Q: Which surface of the target does the binder cover, and what are the starting sequences?

A: The nanobody lies along the N-terminal strand of an anti-sigma factor antagonist from Burkholderiales, reaching a nearby helix and loop. The structures and binding effects described here may be plausible, but all are computed, not measured.

Target: MTTTATYKAIGRLDTLNASAVEKNLLALLVDDVQSITMDLSELDFISSAGLRVLLVVAKAAKAKGGKLLVQSLKPSVFEVIKISGFDRIITVQA

Starting nanobody: QVKLEESGGGSVQTGGSLRLTCAASGRTFSIKASGWFRQAPGKEREFVSGITRDGIITGYADSVKGRFTISRDNAKNTVDLQMNSLKPEDTAIYYCAAALGPRVPFRLEEVDYWGQGTQVTVSS

This is the structural model for those sequences.
Amino acid sequence: MTTTATYKAIGRLDTLNASAVEKNLLALLVDDVQSITMDLSELDFISSAGLRVLLVVAKAAKAKGGKLLVQSLKPSVFEVIKISGFDRIITVQA
Amino acid sequence: QVKLEESGGGSVQTGGSLRLTCAASGRTFSIKASGWFRQAPGKEREFVSGITRDGIITGYADSVKGRFTISRDNAKNTVDLQMNSLKPEDTAIYYCAAALGPRVPFRLEEVDYWGQGTQVTVSS
Repeated sequence: MTTTATYKAIGRLDTLNASAVEKNLLALLVDDVQSITMDLSELDFISSAGLRVLLVVAKAAKAKGGKLLVQSLKPSVFEVIKISGFDRIITVQA
Repeated sequence: QVKLEESGGGSVQTGGSLRLTCAASGRTFSIKASGWFRQAPGKEREFVSGITRDGIITGYADSVKGRFTISRDNAKNTVDLQMNSLKPEDTAIYYCAAALGPRVPFRLEEVDYWGQGTQVTVSS
């Protein structure tokens, strides 16, 4: 039996909190949790440090046979991910 | 101490919906995570869904993901499970669960308080 954990990110994902968010997300990948869904509906801003968090977590999930899915992105955050090419590395769902 | 009371169980046909509610009373401020387990006849009790007190993390067994939605109302001290597109294999006793630790999804052994259970029966 596998499970999926969903993490809701609120406000900003930037240098000030990237390390803590990364740690919290990686801690979800225990036991039978192989995939993480990030609900970005309340995320207003993502920096390069935040994009690195998504990359690290996506790689960790893939190593367990799962994936990182990001969803409900606001247009400004979606544009950052698209321009950075990260939509080719992580799964994005509108 | 904490008491958990489930409501909303019953019988429905395949494809139907039910909404379970778990009301918590007592020292509820100590609860960090809440959720639902289920036990079908002859099977072990299994995790269905969970939610942290702050609502930041939710978890779903993959067998119910997309069909079930967990939510909480901190003002009412309730946790709801909306069950849509029900299948005969969802037939089980559903137990409200509460944990003093914040981890979601949580294991059976991490549950600190259990409800008495409510029967959900899904007919073909």

Numbering is sequential along each chain, not by an antibody scheme. Each candidate is compared with the working design, the best so far.

Q: What does p.Pro105Leu do in the binder's CDR3?

A: Predicted affinity falls sharply. Pro105 rests against the target's Val33, whereas the leucine candidate has no reliable bound model. Leucine is also hydrophobic, but bulkier, and lacks the ring that restrains the backbone.

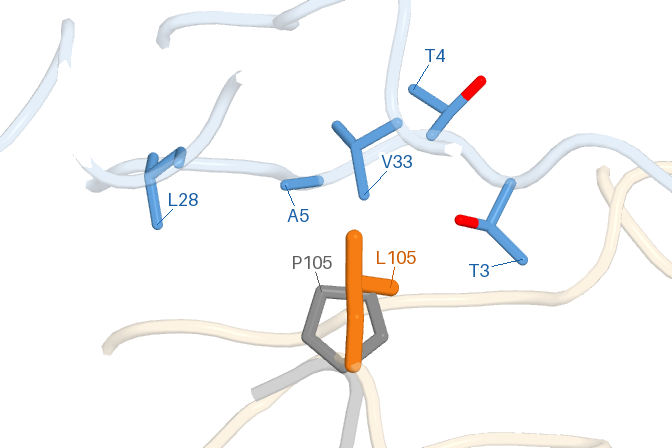
The p.Pro105Leu variant overlaid on the earlier pose near Thr3 and Val33, with the old side chain gray, the new one orange and target residues blue. Each close-up shows one of several predicted models, with close polar atoms joined by dashes; the description keeps to bonds found in a majority of the models.

Q: And the smaller p.Pro105Ala?

A: It is predicted to impair binding severely, again leaving the pose uncertain. Excess bulk cannot explain this, so proline's shape or rigidity may matter beside the target's Val33.

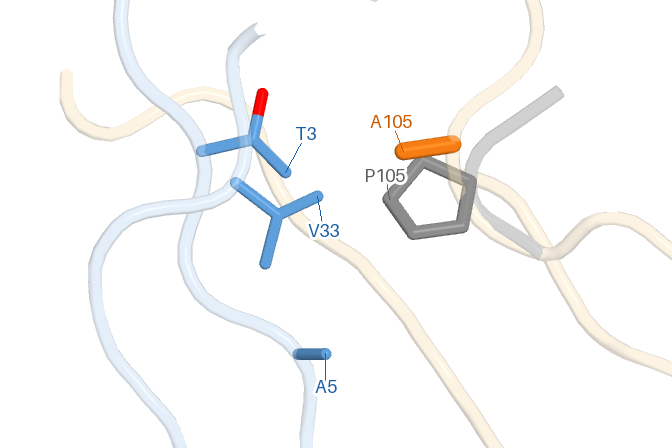
The p.Pro105Ala site with target Thr3, Ala5 and Val33.

Q: What about p.Ile57Val in CDR2?

A: Predicted binding is essentially unchanged, so isoleucine stays. It touches the target's Tyr7 and Leu28; valine, one carbon shorter, keeps only Leu28, which apparently suffices.

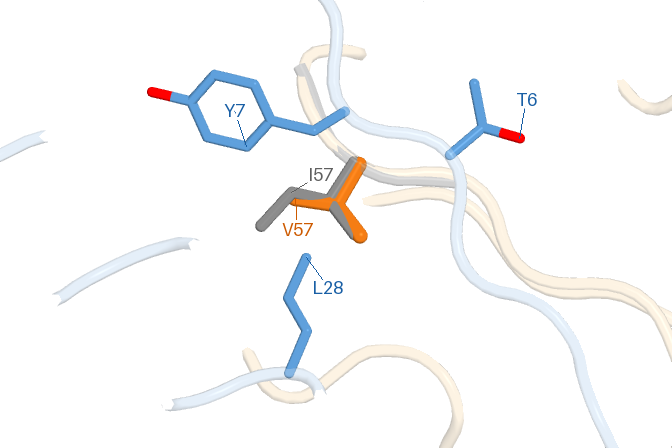
The p.Ile57Val site with target Tyr7 and Leu28.

Q: Next door, how does p.Thr58His fare?

A: The predicted effect is strongly negative. Thr58 forms a backbone-to-backbone hydrogen bond with the target's Thr6, but histidine yields no dependable pose. Its ring may be hard to accommodate beside the paired strands.

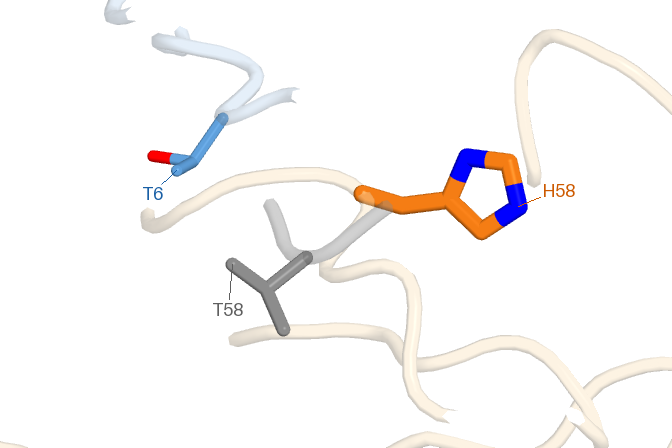
The p.Thr58His variant overlaid on the earlier pose near target Thr6.

Q: What happens with p.Ile57Thr?

A: This is predicted to weaken binding greatly. No convincing complex remains to show the contacts with target Tyr7 and Leu28. Threonine resembles the tolerated valine with a hydroxyl replacing a methyl, suggesting that this spot needs a nonpolar group.

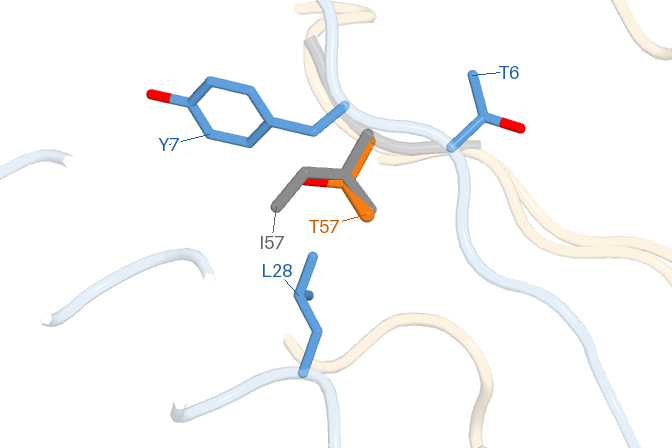
The p.Ile57Thr site with target Tyr7 and Leu28.

Q: And p.Arg107Asn, in CDR3?

A: Predicted affinity drops steeply. Arg107 makes a salt bridge with the target's Asp31, while the asparagine candidate cannot be placed with confidence. A short, neutral amide offers neither arginine's reach nor its charge.

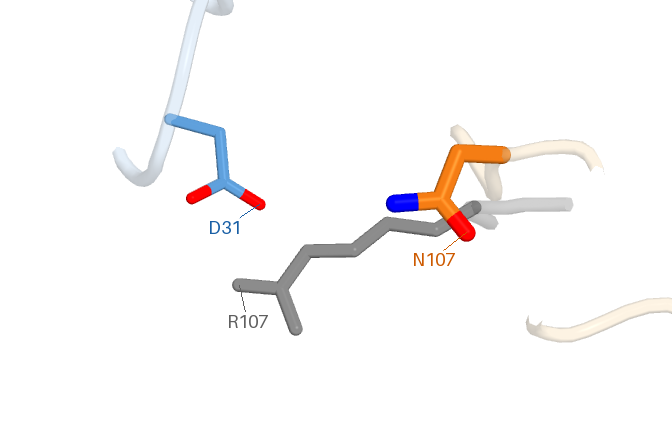
The p.Arg107Asn site with target Asp31.

Q: What does p.Gly59Lys do in CDR2?

A: It is predicted to impair binding badly. Gly59 only grazes the target's Thr4 and Ala5, and lysine leaves the binding mode unresolved. A long, charged side chain probably fits poorly so near the strand.

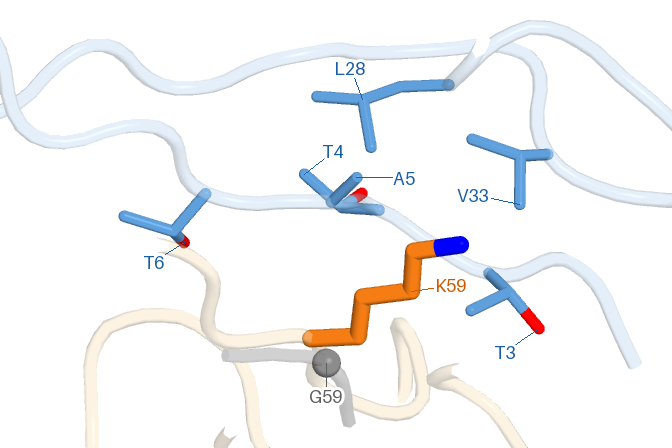
The p.Gly59Lys site with target Thr4, Ala5 and surrounding residues.

Q: How about p.Pro105Ile?

A: The predicted effect is heavily negative. Proline's contact with target Val33 gives way to an uncertain pose, as with leucine and alanine. Hydrophobicity alone seems insufficient, and the ring may hold CDR3 in shape.

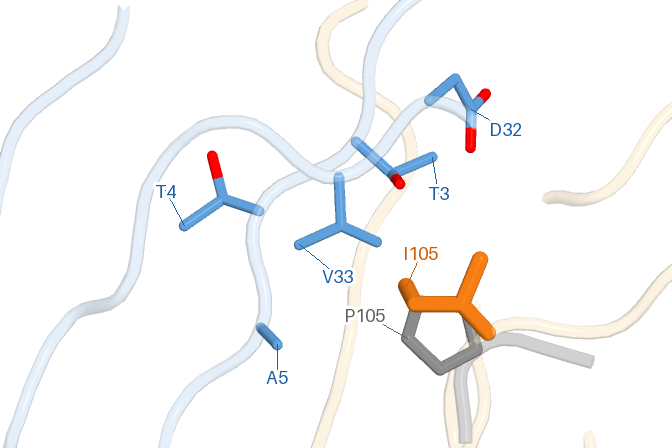
The p.Pro105Ile variant overlaid on the earlier pose near target Thr3 and Val33.

Q: And p.Thr58Gln?

A: Binding is predicted to weaken drastically, with no trustworthy model in which to find the backbone bond to target Thr6. Glutamine could in principle make that bond too, so its longer side chain may be the difficulty.

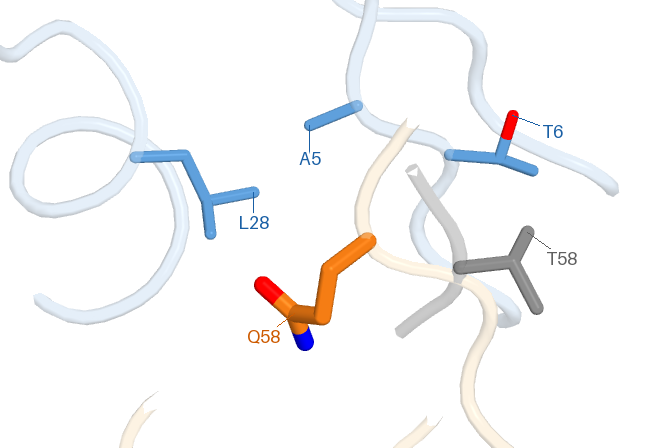
The p.Thr58Gln variant overlaid on the earlier pose near target Ala5 and Thr6.

Q: What comes of p.Gly59Ala?

A: Predicted affinity rises, and the mutation enters the working design. Where glycine hardly met the target, alanine sits against its Ala5. One methyl plausibly fills a gap too small for lysine, and may also steady the backbone.

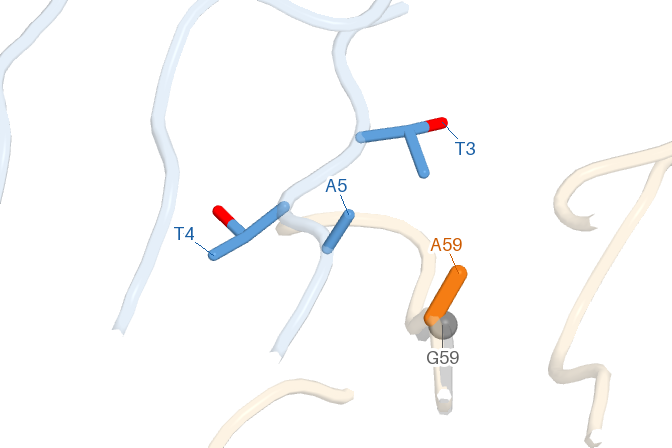
The p.Gly59Ala site with target Thr3, Thr4 and Ala5.

Q: With Ala59 in place, what does p.Phe106Ala do in CDR3?

A: It is predicted to impair binding greatly. Phe106 has no consistent target contact, yet alanine leaves the complex poorly defined. The contacts do not explain this; perhaps the aromatic ring supports the loop from within the nanobody.

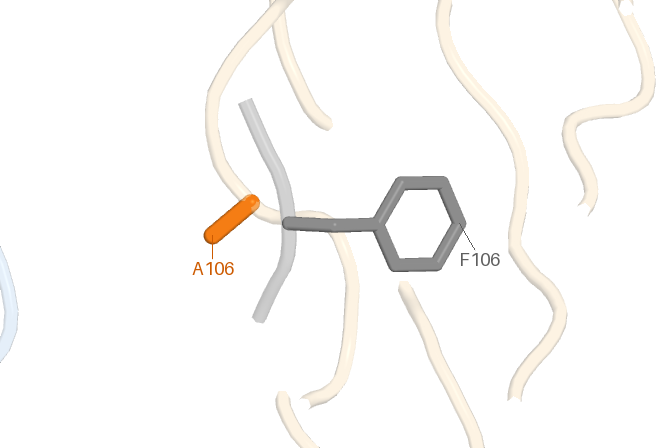
The p.Phe106Ala site, with no target residue near enough to draw.

Q: What about p.Ile56Leu in CDR2?

A: Predicted affinity falls. Both residues keep a backbone hydrogen bond to the target's Lys8, but isoleucine lies against target Tyr7, whereas leucine leans on Lys8 and Ile10. Moving the branch point seems to trade away a more useful contact with the aromatic residue.

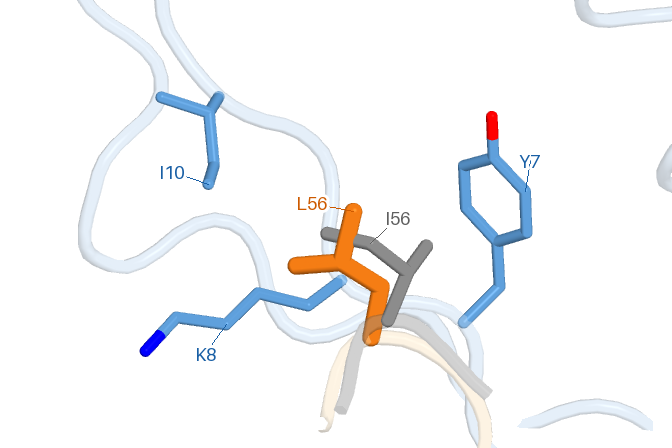
The p.Ile56Leu site with target Tyr7, Lys8 and Ile10.

Q: And p.Ile56Glu?

A: The predicted effect is negative, and large. Glutamate might seem a partner for the target's Lys8, but no credible pose emerges. Isoleucine's nonpolar contact with target Tyr7 is probably ill served by a carboxylate.

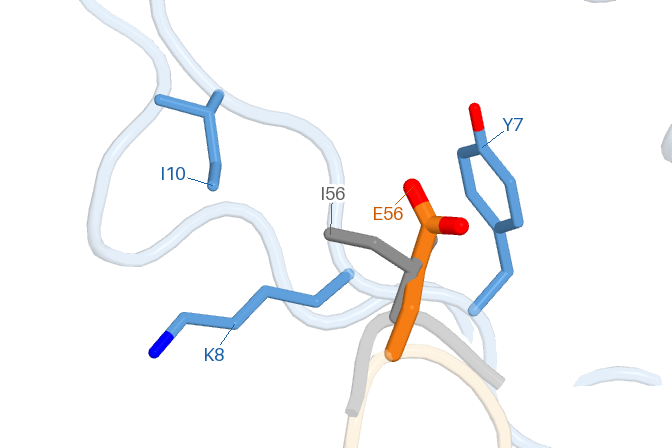
The p.Ile56Glu site with target Tyr7, Lys8 and Ile10.

Q: How does p.Thr58Ser fare?

A: It is predicted to strengthen binding and joins Ala59 in the working design. The backbone bond to target Thr6 is present before and after, so the contacts leave the gain unexplained. Shedding a methyl while keeping the hydroxyl may let the strands settle together more easily.

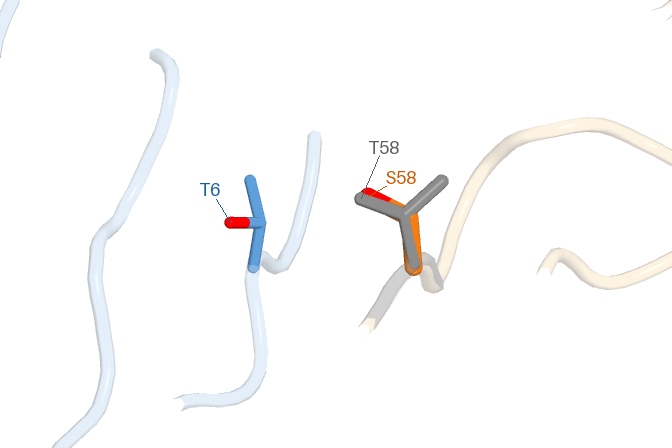
The p.Thr58Ser site with target Thr6.

Q: On that background, what does p.Arg107Ile do?

A: Predicted affinity falls a long way. The salt bridge to target Asp31 disappears, and isoleucine finds no lasting contact in exchange. A hydrocarbon side chain has little to offer an acidic residue.

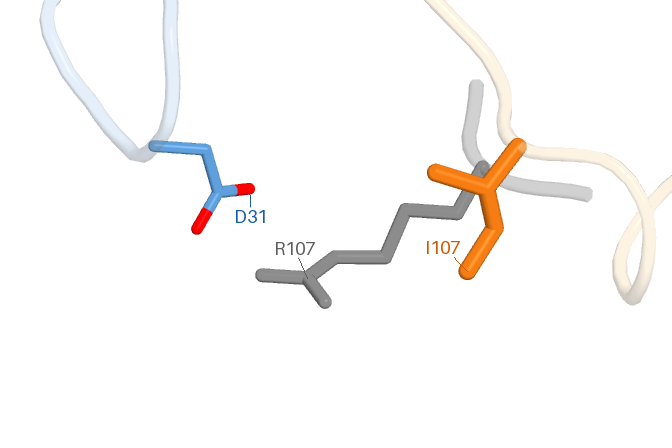
The p.Arg107Ile site with target Asp31.

Q: And p.Ser58Lys?

A: This is predicted to weaken binding, although the backbone bond to target Thr6 survives. Again the contacts give no reason. The result fits a preference for small residues, but the earlier histidine and glutamine were judged without Ala59, so their larger losses are not directly comparable.

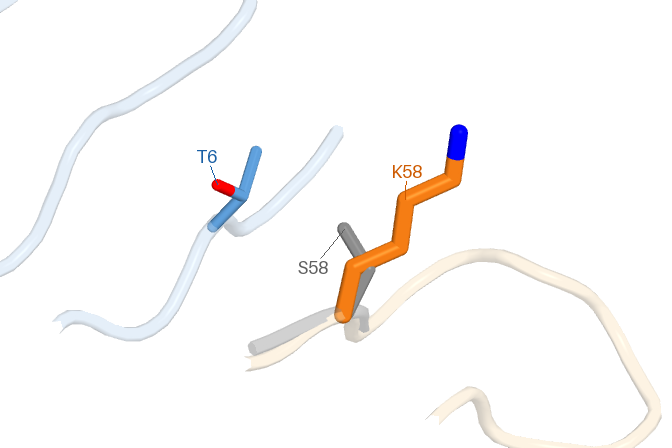
The p.Ser58Lys site with target Thr6.

Q: What about p.Arg107Trp?

A: Binding is predicted to be much weaker. Tryptophan touches the target's Asp31 but cannot form arginine's salt bridge. Together with asparagine and isoleucine, this suggests that charge pairing matters here more than mere contact.

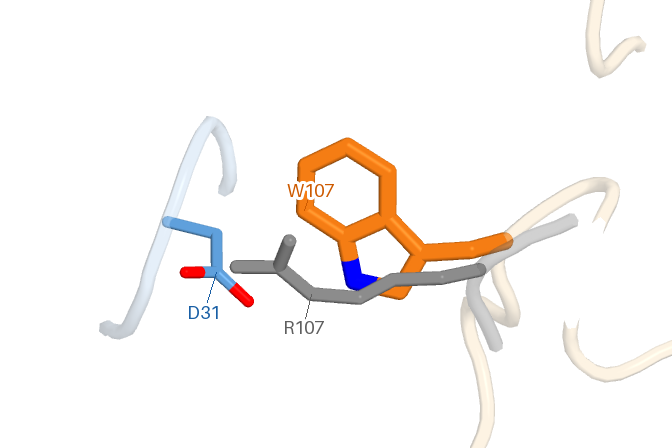
The p.Arg107Trp site with target Asp31.

Q: Which design comes out best overall?

A: The one carrying p.Thr58Ser/p.Gly59Ala. It is predicted to bind far better than the starting nanobody, with a confidently modelled interface.

Final nanobody: QVKLEESGGGSVQTGGSLRLTCAASGRTFSIKASGWFRQAPGKEREFVSGITRDGIISAYADSVKGRFTISRDNAKNTVDLQMNSLKPEDTAIYYCAAALGPRVPFRLEEVDYWGQGTQVTVSS

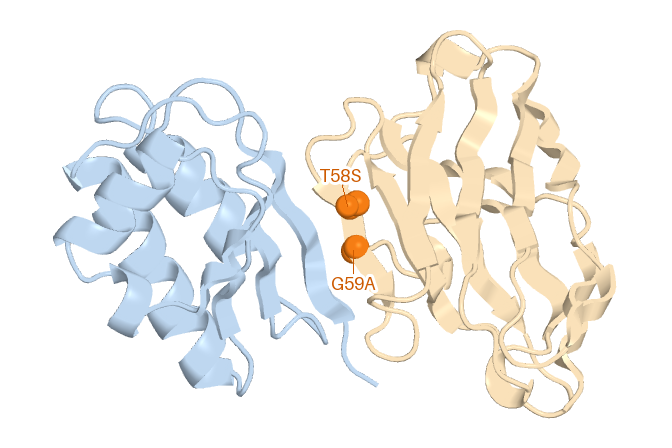
The whole final complex, with the target pale blue, the binder pale orange and the side chains of p.Thr58Ser/p.Gly59Ala as orange spheres.

Q: What does this target want from a binder?

A: The predictions favor a partner that pairs with its N-terminal strand. Binder residues Ile56, Ser58, Tyr60 and Asp62 make backbone hydrogen bonds with target Lys8, Thr6, Thr4 and Thr2, respectively. The binder's Asp62 and Lys65 add further hydrogen bonds to Thr4, though these framework positions were not varied.

Along CDR2, the favored side chains are isoleucine at 56 against target Tyr7 and Ile10, isoleucine or valine at 57 against Leu28, a small serine at 58, and alanine at 59 against Ala5.

In CDR3, the predictions favor Pro105 against target Thr3 and Val33, Phe106 as a likely internal support, and Arg107 paired with target Asp31. The binder's Arg103, left untested, forms a salt bridge to the same aspartate.

They argue against polar or charged residues at binder positions 56 and 57, long or bulky ones at 58 and 59, replacing Pro105, trimming Phe106, and giving up the positive charge at 107.